# Editing a minibinder against DsbD

The target is the thiol:disulfide interchange protein DsbD from Pseudoxanthomonas.

Target sequence: MMWHWKQAVAGLLLGALALATPALAQEEVDLDWQWRAEPVAGAPGEVELVATAPIRQGWIVYASGFDAGDFGPRPAKLVVEAGGEPLQPLRSEGAQSRSDRNFAGEYSYTYFAGQATFRQRVRLDAGARQVRGTLAGQSCREASGLCTLFNAPFAVVP

Starting binder sequence: MDPRALARRTKQGRPVLMYDERGRVVVFVEVGGGLFRELSLEEAERAYEVYLKRYPDDADARRELARVRAALAAER

Predicted starting complex, target first:
Amino acid sequence: MMWHWKQAVAGLLLGALALATPALAQEEVDLDWQWRAEPVAGAPGEVELVATAPIRQGWIVYASGFDAGDFGPRPAKLVVEAGGEPLQPLRSEGAQSRSDRNFAGEYSYTYFAGQATFRQRVRLDAGARQVRGTLAGQSCREASGLCTLFNAPFAVVP
Amino acid sequence: MDPRALARRTKQGRPVLMYDERGRVVVFVEVGGGLFRELSLEEAERAYEVYLKRYPDDADARRELARVRAALAAER
């Protein structure tokens, strides 16, 4: 990686161009996901998985449930791999809405700053001791302008 | 050059082609408010095709698409 363009080459002596830099397509972000399961009132075989993470100043995380097309931001998705069946789409709590435009047209999306909160309703398998899976999404650093996908495995005791 | 500097020079929100440290083609697309994500080469080819349908007279974008296609051919 790295970057490239970064290669501040003194006076275009050009030999330095090929070298440059910092291996940065994007600084990798480590989101500190905290997970819990909340009971669902009136539905004893169900829980709501809740994922929260603080987001560093200058970063955002795209939320869930939007469709911004092939060339817009990517929404977060949650896959349950064991211990239950997802009910309803992944939800976002406290996300902000925005619309933008690029060469492919106008698109709308939601995102978090400060803190991300996702919620997933799950029907538990009989006797399940954990619900396991992966939360996948996209985070961006405002200072660099660069976005990176993340995949966060989870195992939540219901 | 970071993708934001190049994107500010092109007004249509077009895909942004750059080269990494090894000289490999890398393409970015704006994904909101001056933020960019990297595209795969297949995605980049489609992005330039969509862009050039709307802006067919952009000779720089045609050259950039050719570079993407050459990079795809080299991978196959």

Every structure and every effect on binding described here is computed rather than measured.

1. Put simply, G33P is predicted to make the binder stick to the target more tightly. The loop glycine only grazes target R98, D100 and Y109, whereas proline rests against R98 and D100, and binder V31 gains contact with target C147. The ring probably adds packing surface while stiffening the loop. This variant becomes the current lead.

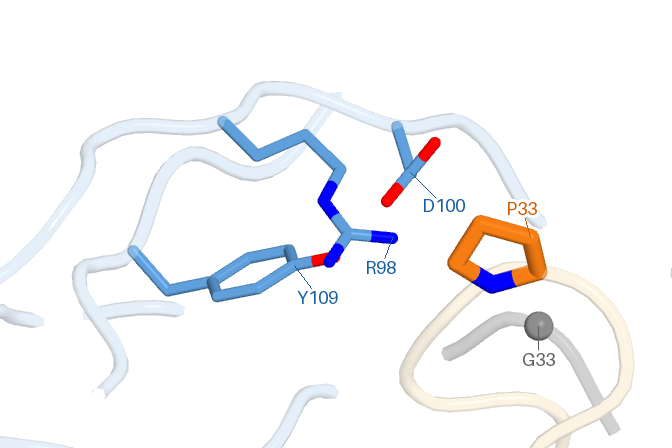
G33P beside target R98, D100 and Y109, with the old side chain gray, the new one orange and target residues blue. Only one of the repeated predictions is pictured each time, with dashes for its possible hydrogen bonds; only those that persist from model to model count as bonds in the text.

2. Next is L39S+Y51E, and predicted affinity falls sharply. In the current lead, binder L39 brushes target F71, and binder Y51 lies against target F103. The variant cannot be placed reliably, so its contacts are unknown. Putting a polar and a charged side chain near two phenylalanines may spoil a hydrophobic patch, though neither edit can be blamed alone. Both are dropped.

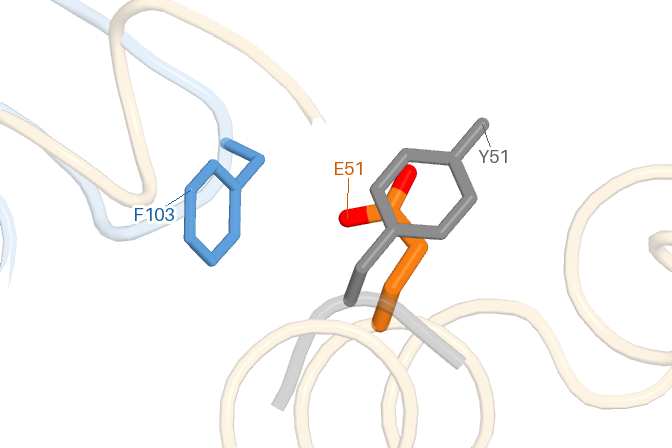
Y51E near target F103, with the variant laid onto the earlier design's pose.

3. Once R14I is in place, the binder is expected to hold the target more loosely. Both side chains only skim target F103, so the contacts do not explain the loss. The current lead keeps its arginine.

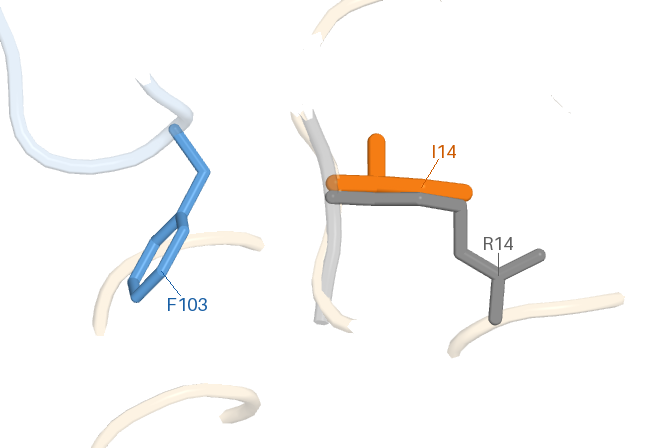
R14I beside target F103.

4. The F36H+Y51W variant shows reduced binding in the prediction. Histidine keeps the backbone pairing with target G145 and C147 and adds a hydrogen bond to G145, while tryptophan still meets target F103. However, the pose shifts. Binder M1 and P3 gain contacts, but binder R4 loses its hold on target E142, A143 and G145, which may outweigh the gains. Neither edit is kept.

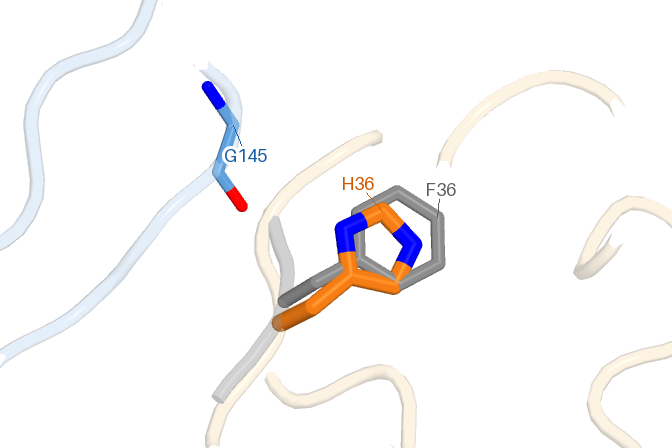
F36H beside target G145.

5. Were the binder to take on E30K+L35F, the predicted result would be a large loss of binding. The backbone of binder E30 hydrogen-bonds to target N102 and Y107, and binder L35 nestles among target I60, C140, E142 and G145. No dependable pose emerges for the variant. The ring may be too bulky, the charge reversal may be unfavorable, or both. The current lead stands.

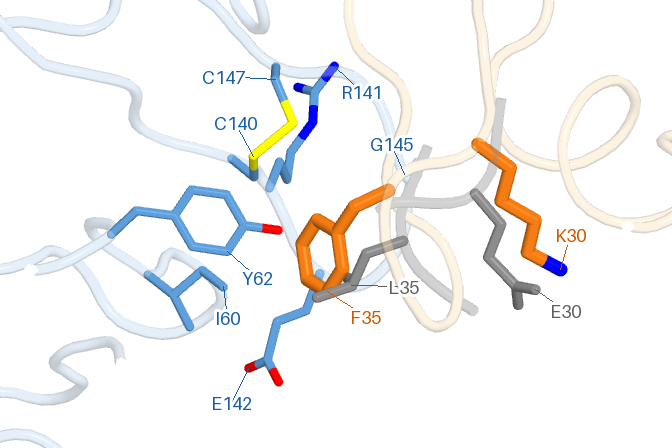
E30K+L35F with target I60, Y62, C140, R141, E142, G145 and C147.

6. Modelled binding by the R14K+E21D variant resembles that of the current lead. Lysine, like arginine, hardly reaches target F103, and neither acid at binder position 21 makes a lasting contact in this comparison. Both loop edits preserve charge, and neither is carried forward.

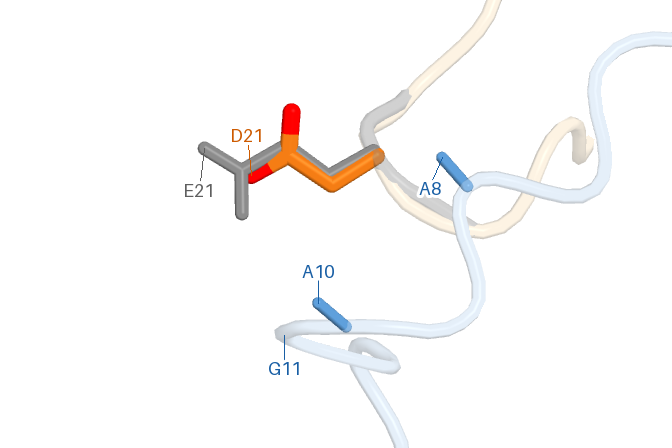
E21D with target A8, A10 and G11, the old binder laid onto the new pose.

7. In short, V50I is predicted to leave the binder sticking much as before. In the second helix, isoleucine retains valine's contact with target F103 and also reaches target F71, as binder L39 now does. Meanwhile, binder P33 loses target D100. Extra hydrophobic contact brings no clear gain, and valine stays.

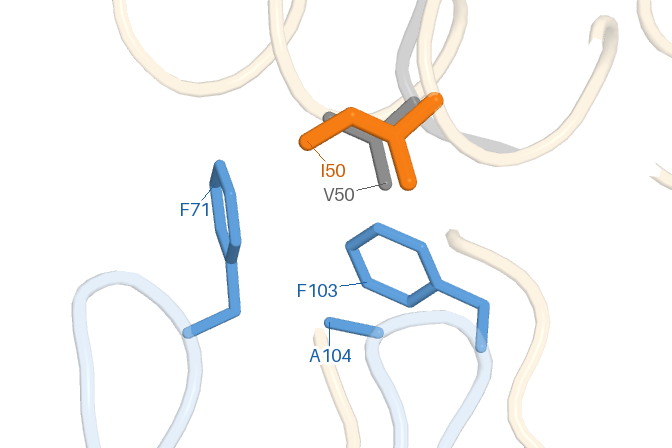
V50I beside target F71, F103 and A104.

8. With R14Q, computed affinity is maintained. Glutamine remains at the fringe of target F103, and binder V29 picks up target F71. A positive charge therefore seems unnecessary at binder position 14. The edit is not kept.

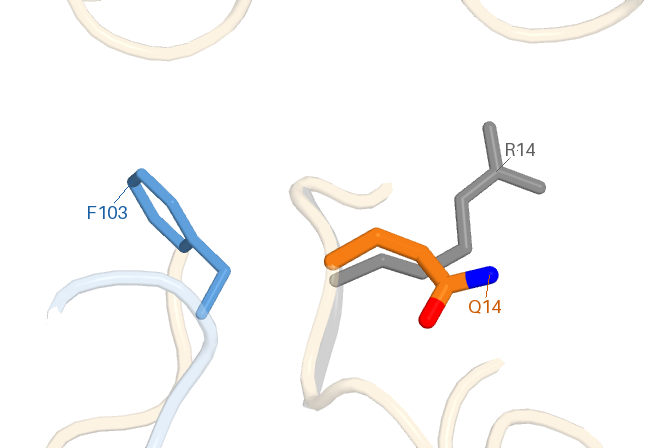
R14Q beside target F103.

9. Once V31I+F36Y is introduced, the binder is expected to bind about as before. Isoleucine adds packing against target Y62 to valine's contacts, and tyrosine preserves the backbone bonds to target G145 and C147. Binder R37 loses contact with target Q138. These strand positions appear to accept slightly larger side chains, but the current lead is unchanged.

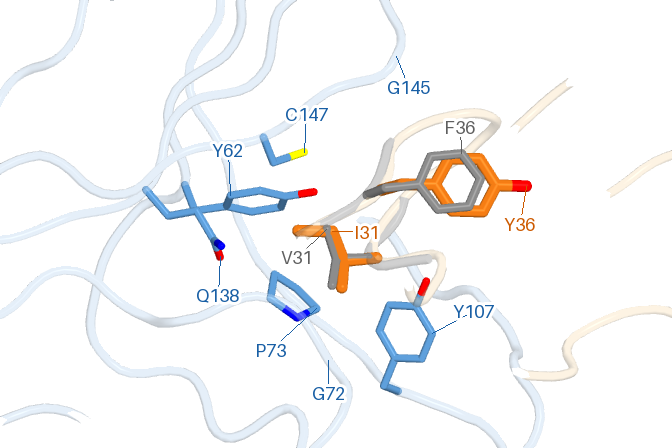
V31I+F36Y with target Y62, G72, P73, Y107, Q138, G145 and C147.

10. The D2M variant shows essentially unchanged predicted binding. Near the binder's N-terminus, aspartate just brushes target S144, and methionine finds no regular partner. Binder V29 gains target F71 while binder P3 loses target L146. The edit is set aside.

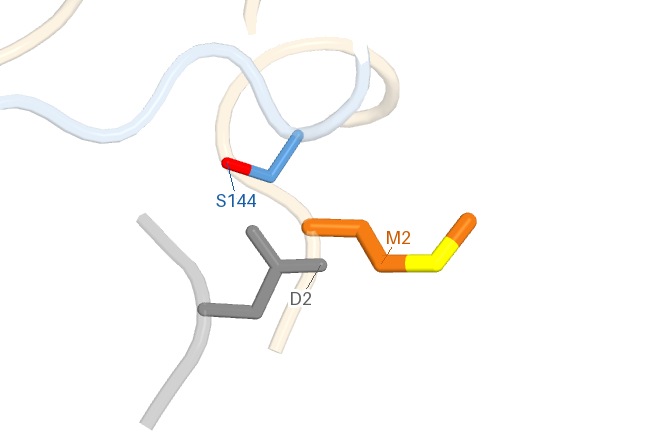
D2M near target S144.

11. Were the binder to take on Q12N+R37M, the computed result would be an improvement in binding. Binder Q12 only grazes target N102 and F103, whereas N12 forms a backbone-to-backbone hydrogen bond with F103. In the binder's third strand, R37 bonds to the backbone of target D70 and G72 and touches target Q138, but sits close to the like-charged target R74. Methionine keeps only the packing against R74. Relief of repulsion, the new loop bond or both could account for the gain. This variant becomes the current lead, with G33P retained.

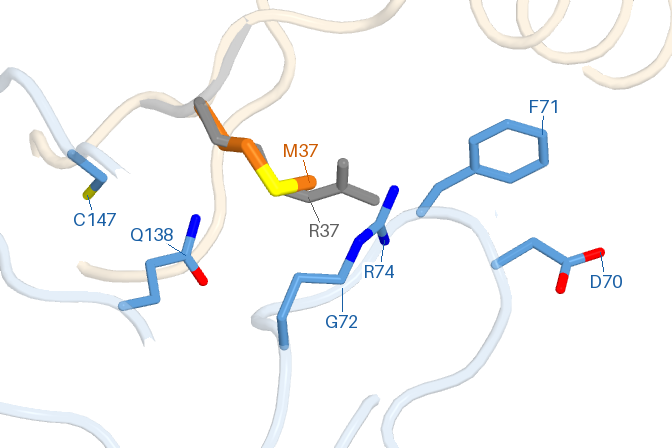
R37M among target D70, F71, G72, R74, Q138 and C147.

12. Put simply, P3I leaves the predicted grip on the target about the same. In the first helix, proline leans on target L146, while isoleucine merely skims target S144. Binder R54 gains a bond to the backbone of target F103, and binder R4 loses contact with S144. These changes may offset one another, and proline stays.

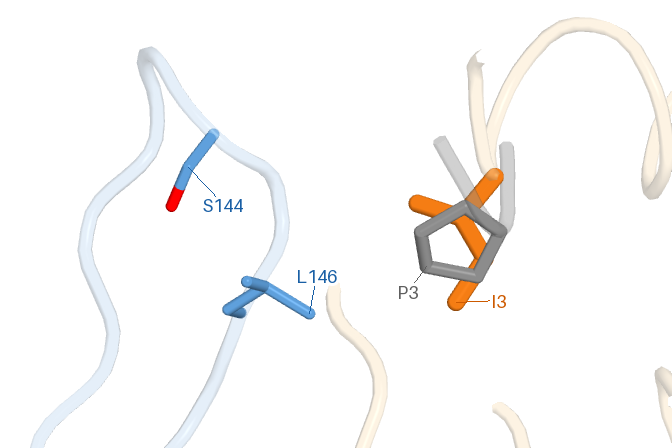
P3I near target S144 and L146.

13. Next is P15K+E30Q, and modelled affinity worsens. Binder P15 sits against target F103, which lysine scarcely reaches. Binder position 30 keeps its backbone bond to target N102 but loses the one to target Y107. Elsewhere, binder V16 gains F103 and binder R4 loses target S144. Either edit could be responsible, and both are dropped.

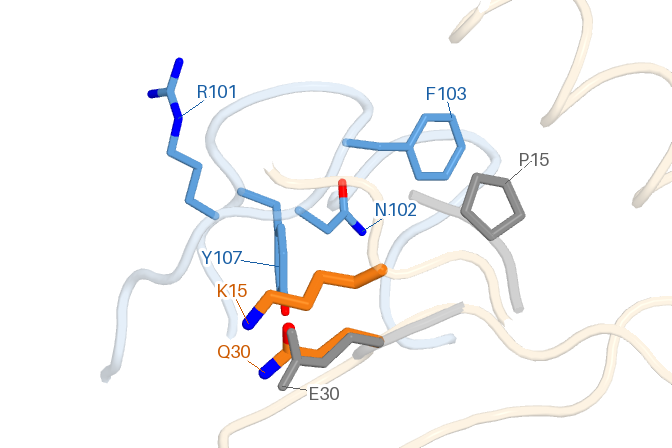
P15K+E30Q with target R101, N102, F103 and Y107.

14. Once G34N+V50F is made, the binder is predicted to hold on much as before. Asparagine, like glycine, makes only glancing contact with target G145. Phenylalanine extends valine's reach from target F103 to F71 and A104, and binder R4 gains a bond to the backbone of target S144. Again, more bulk at binder position 50 brings no evident benefit, and neither edit is kept.

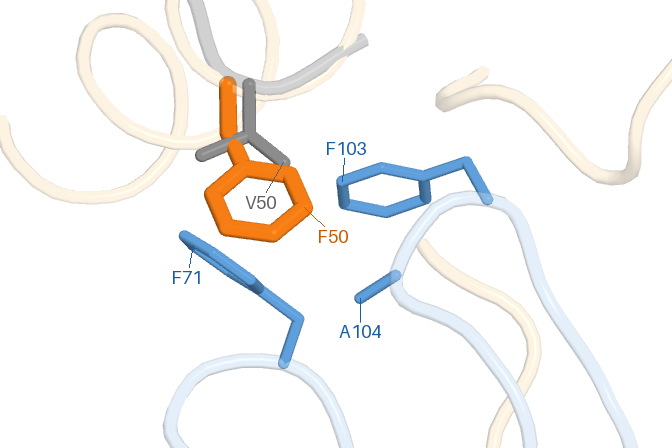
V50F beside target F71, F103 and A104.

15. The M18R variant shows about the same computed binding. Neither side chain at this first-strand position consistently meets the target. Binder R9 gains a salt bridge with target D100, binder P3 trades target L146 for S144, and binder R4 loses its bonds to target E142 and A143. The exchanges may cancel, and methionine stays.

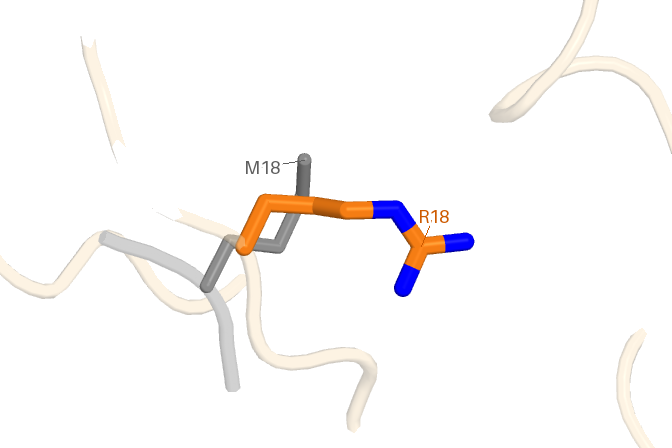
M18R, with no target residue close enough to draw.

16. Were the binder to take on S40E, no real change in binding would be expected. Neither serine nor glutamate in this loop engages the target steadily, although binder R54 gains a bond to the backbone of target F103. The current lead stands.

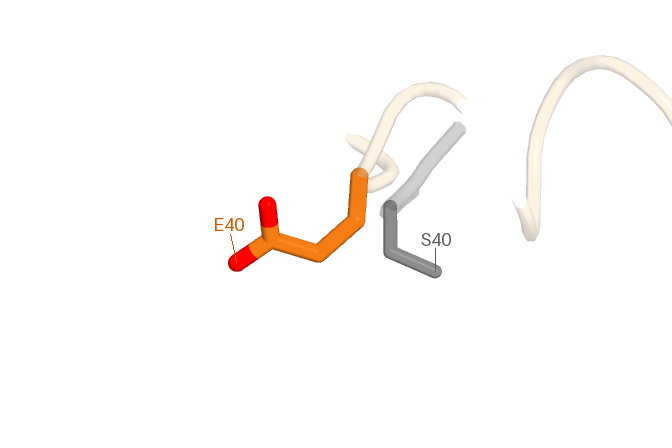
S40E, with no target residue near enough to show.

17. Predicted binding by the K53R variant is similar to that of the current lead. The edit conserves charge at a second-helix position that has no persistent target contact before or after. It is not carried forward.

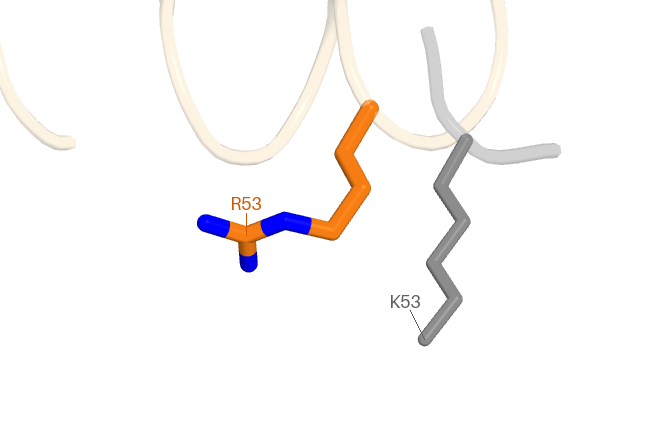
K53R, with no target residue within drawing range.

18. In short, R14M is predicted to leave the binder sticking about as tightly. The pose shifts and binder R4 loses target S144, but methionine grazes target F103 just as arginine does. Since lysine, glutamine and methionine are all tolerated here, isoleucine's branching next to the backbone may be what suits this loop poorly. The edit is not kept.

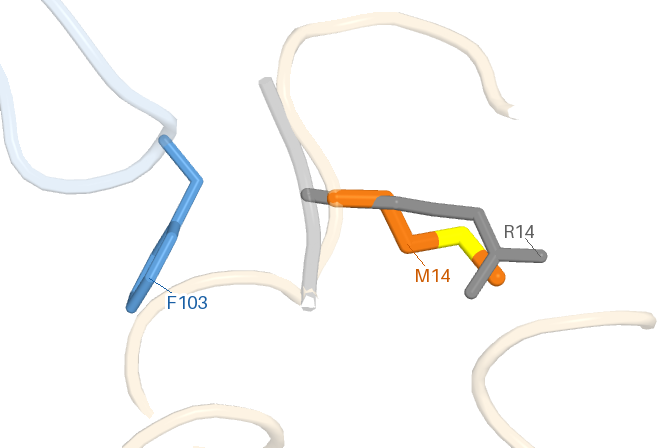
R14M beside target F103, with the old binder laid onto the new pose.

The best design overall is variant 11, which carries Q12N+G33P+R37M. It has a confidently modelled interface and is predicted to bind far better than the starting binder.

Final sequence: MDPRALARRTKNGRPVLMYDERGRVVVFVEVGPGLFMELSLEEAERAYEVYLKRYPDDADARRELARVRAALAAER

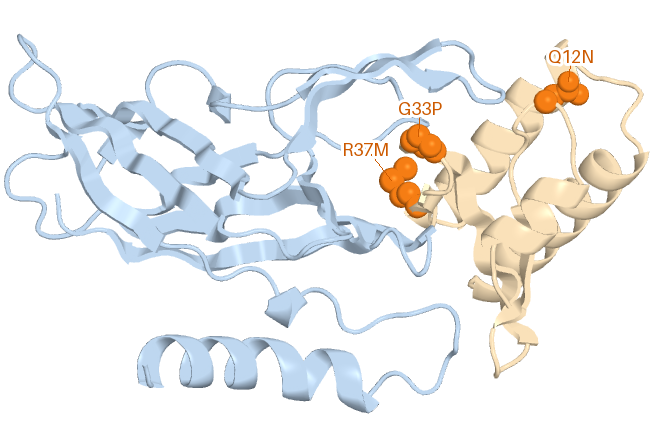
The final complex, with the target pale blue, the binder pale orange and side chains that differ from the start as orange spheres.

Against this target, the predictions favor a binder that surrounds target F103 with nonpolar or aromatic side chains, here P15, V29, A47, V50 and Y51, and pairs with its backbone through N12 and G13. Valine is enough at binder position 50.

They also favor backbone hydrogen bonds from binder positions 30 to 32 to target N102, Y62 and Y107, and from binder position 36 to target G145 and C147. Alongside these, the binder does well with valine or isoleucine at 31, leucine at 35, and phenylalanine or tyrosine at 36. Proline at 33, against target R98, is the only gain traced to a single edit. Near target R74, the favored arrangement is a salt bridge from binder E43 and a neutral side chain at 37, though methionine is tested only together with Q12N. Binder R4 holds the target loop around E142 and A143.

The predictions argue against isoleucine at binder position 14. They also disfavor P15K+E30Q and F36H+Y51W, and most strongly L39S+Y51E and E30K+L35F. These pairs isolate no single cause, but they suggest avoiding new charges against target F103, extra bulk at binder position 35, and replacement of binder E30 or Y51.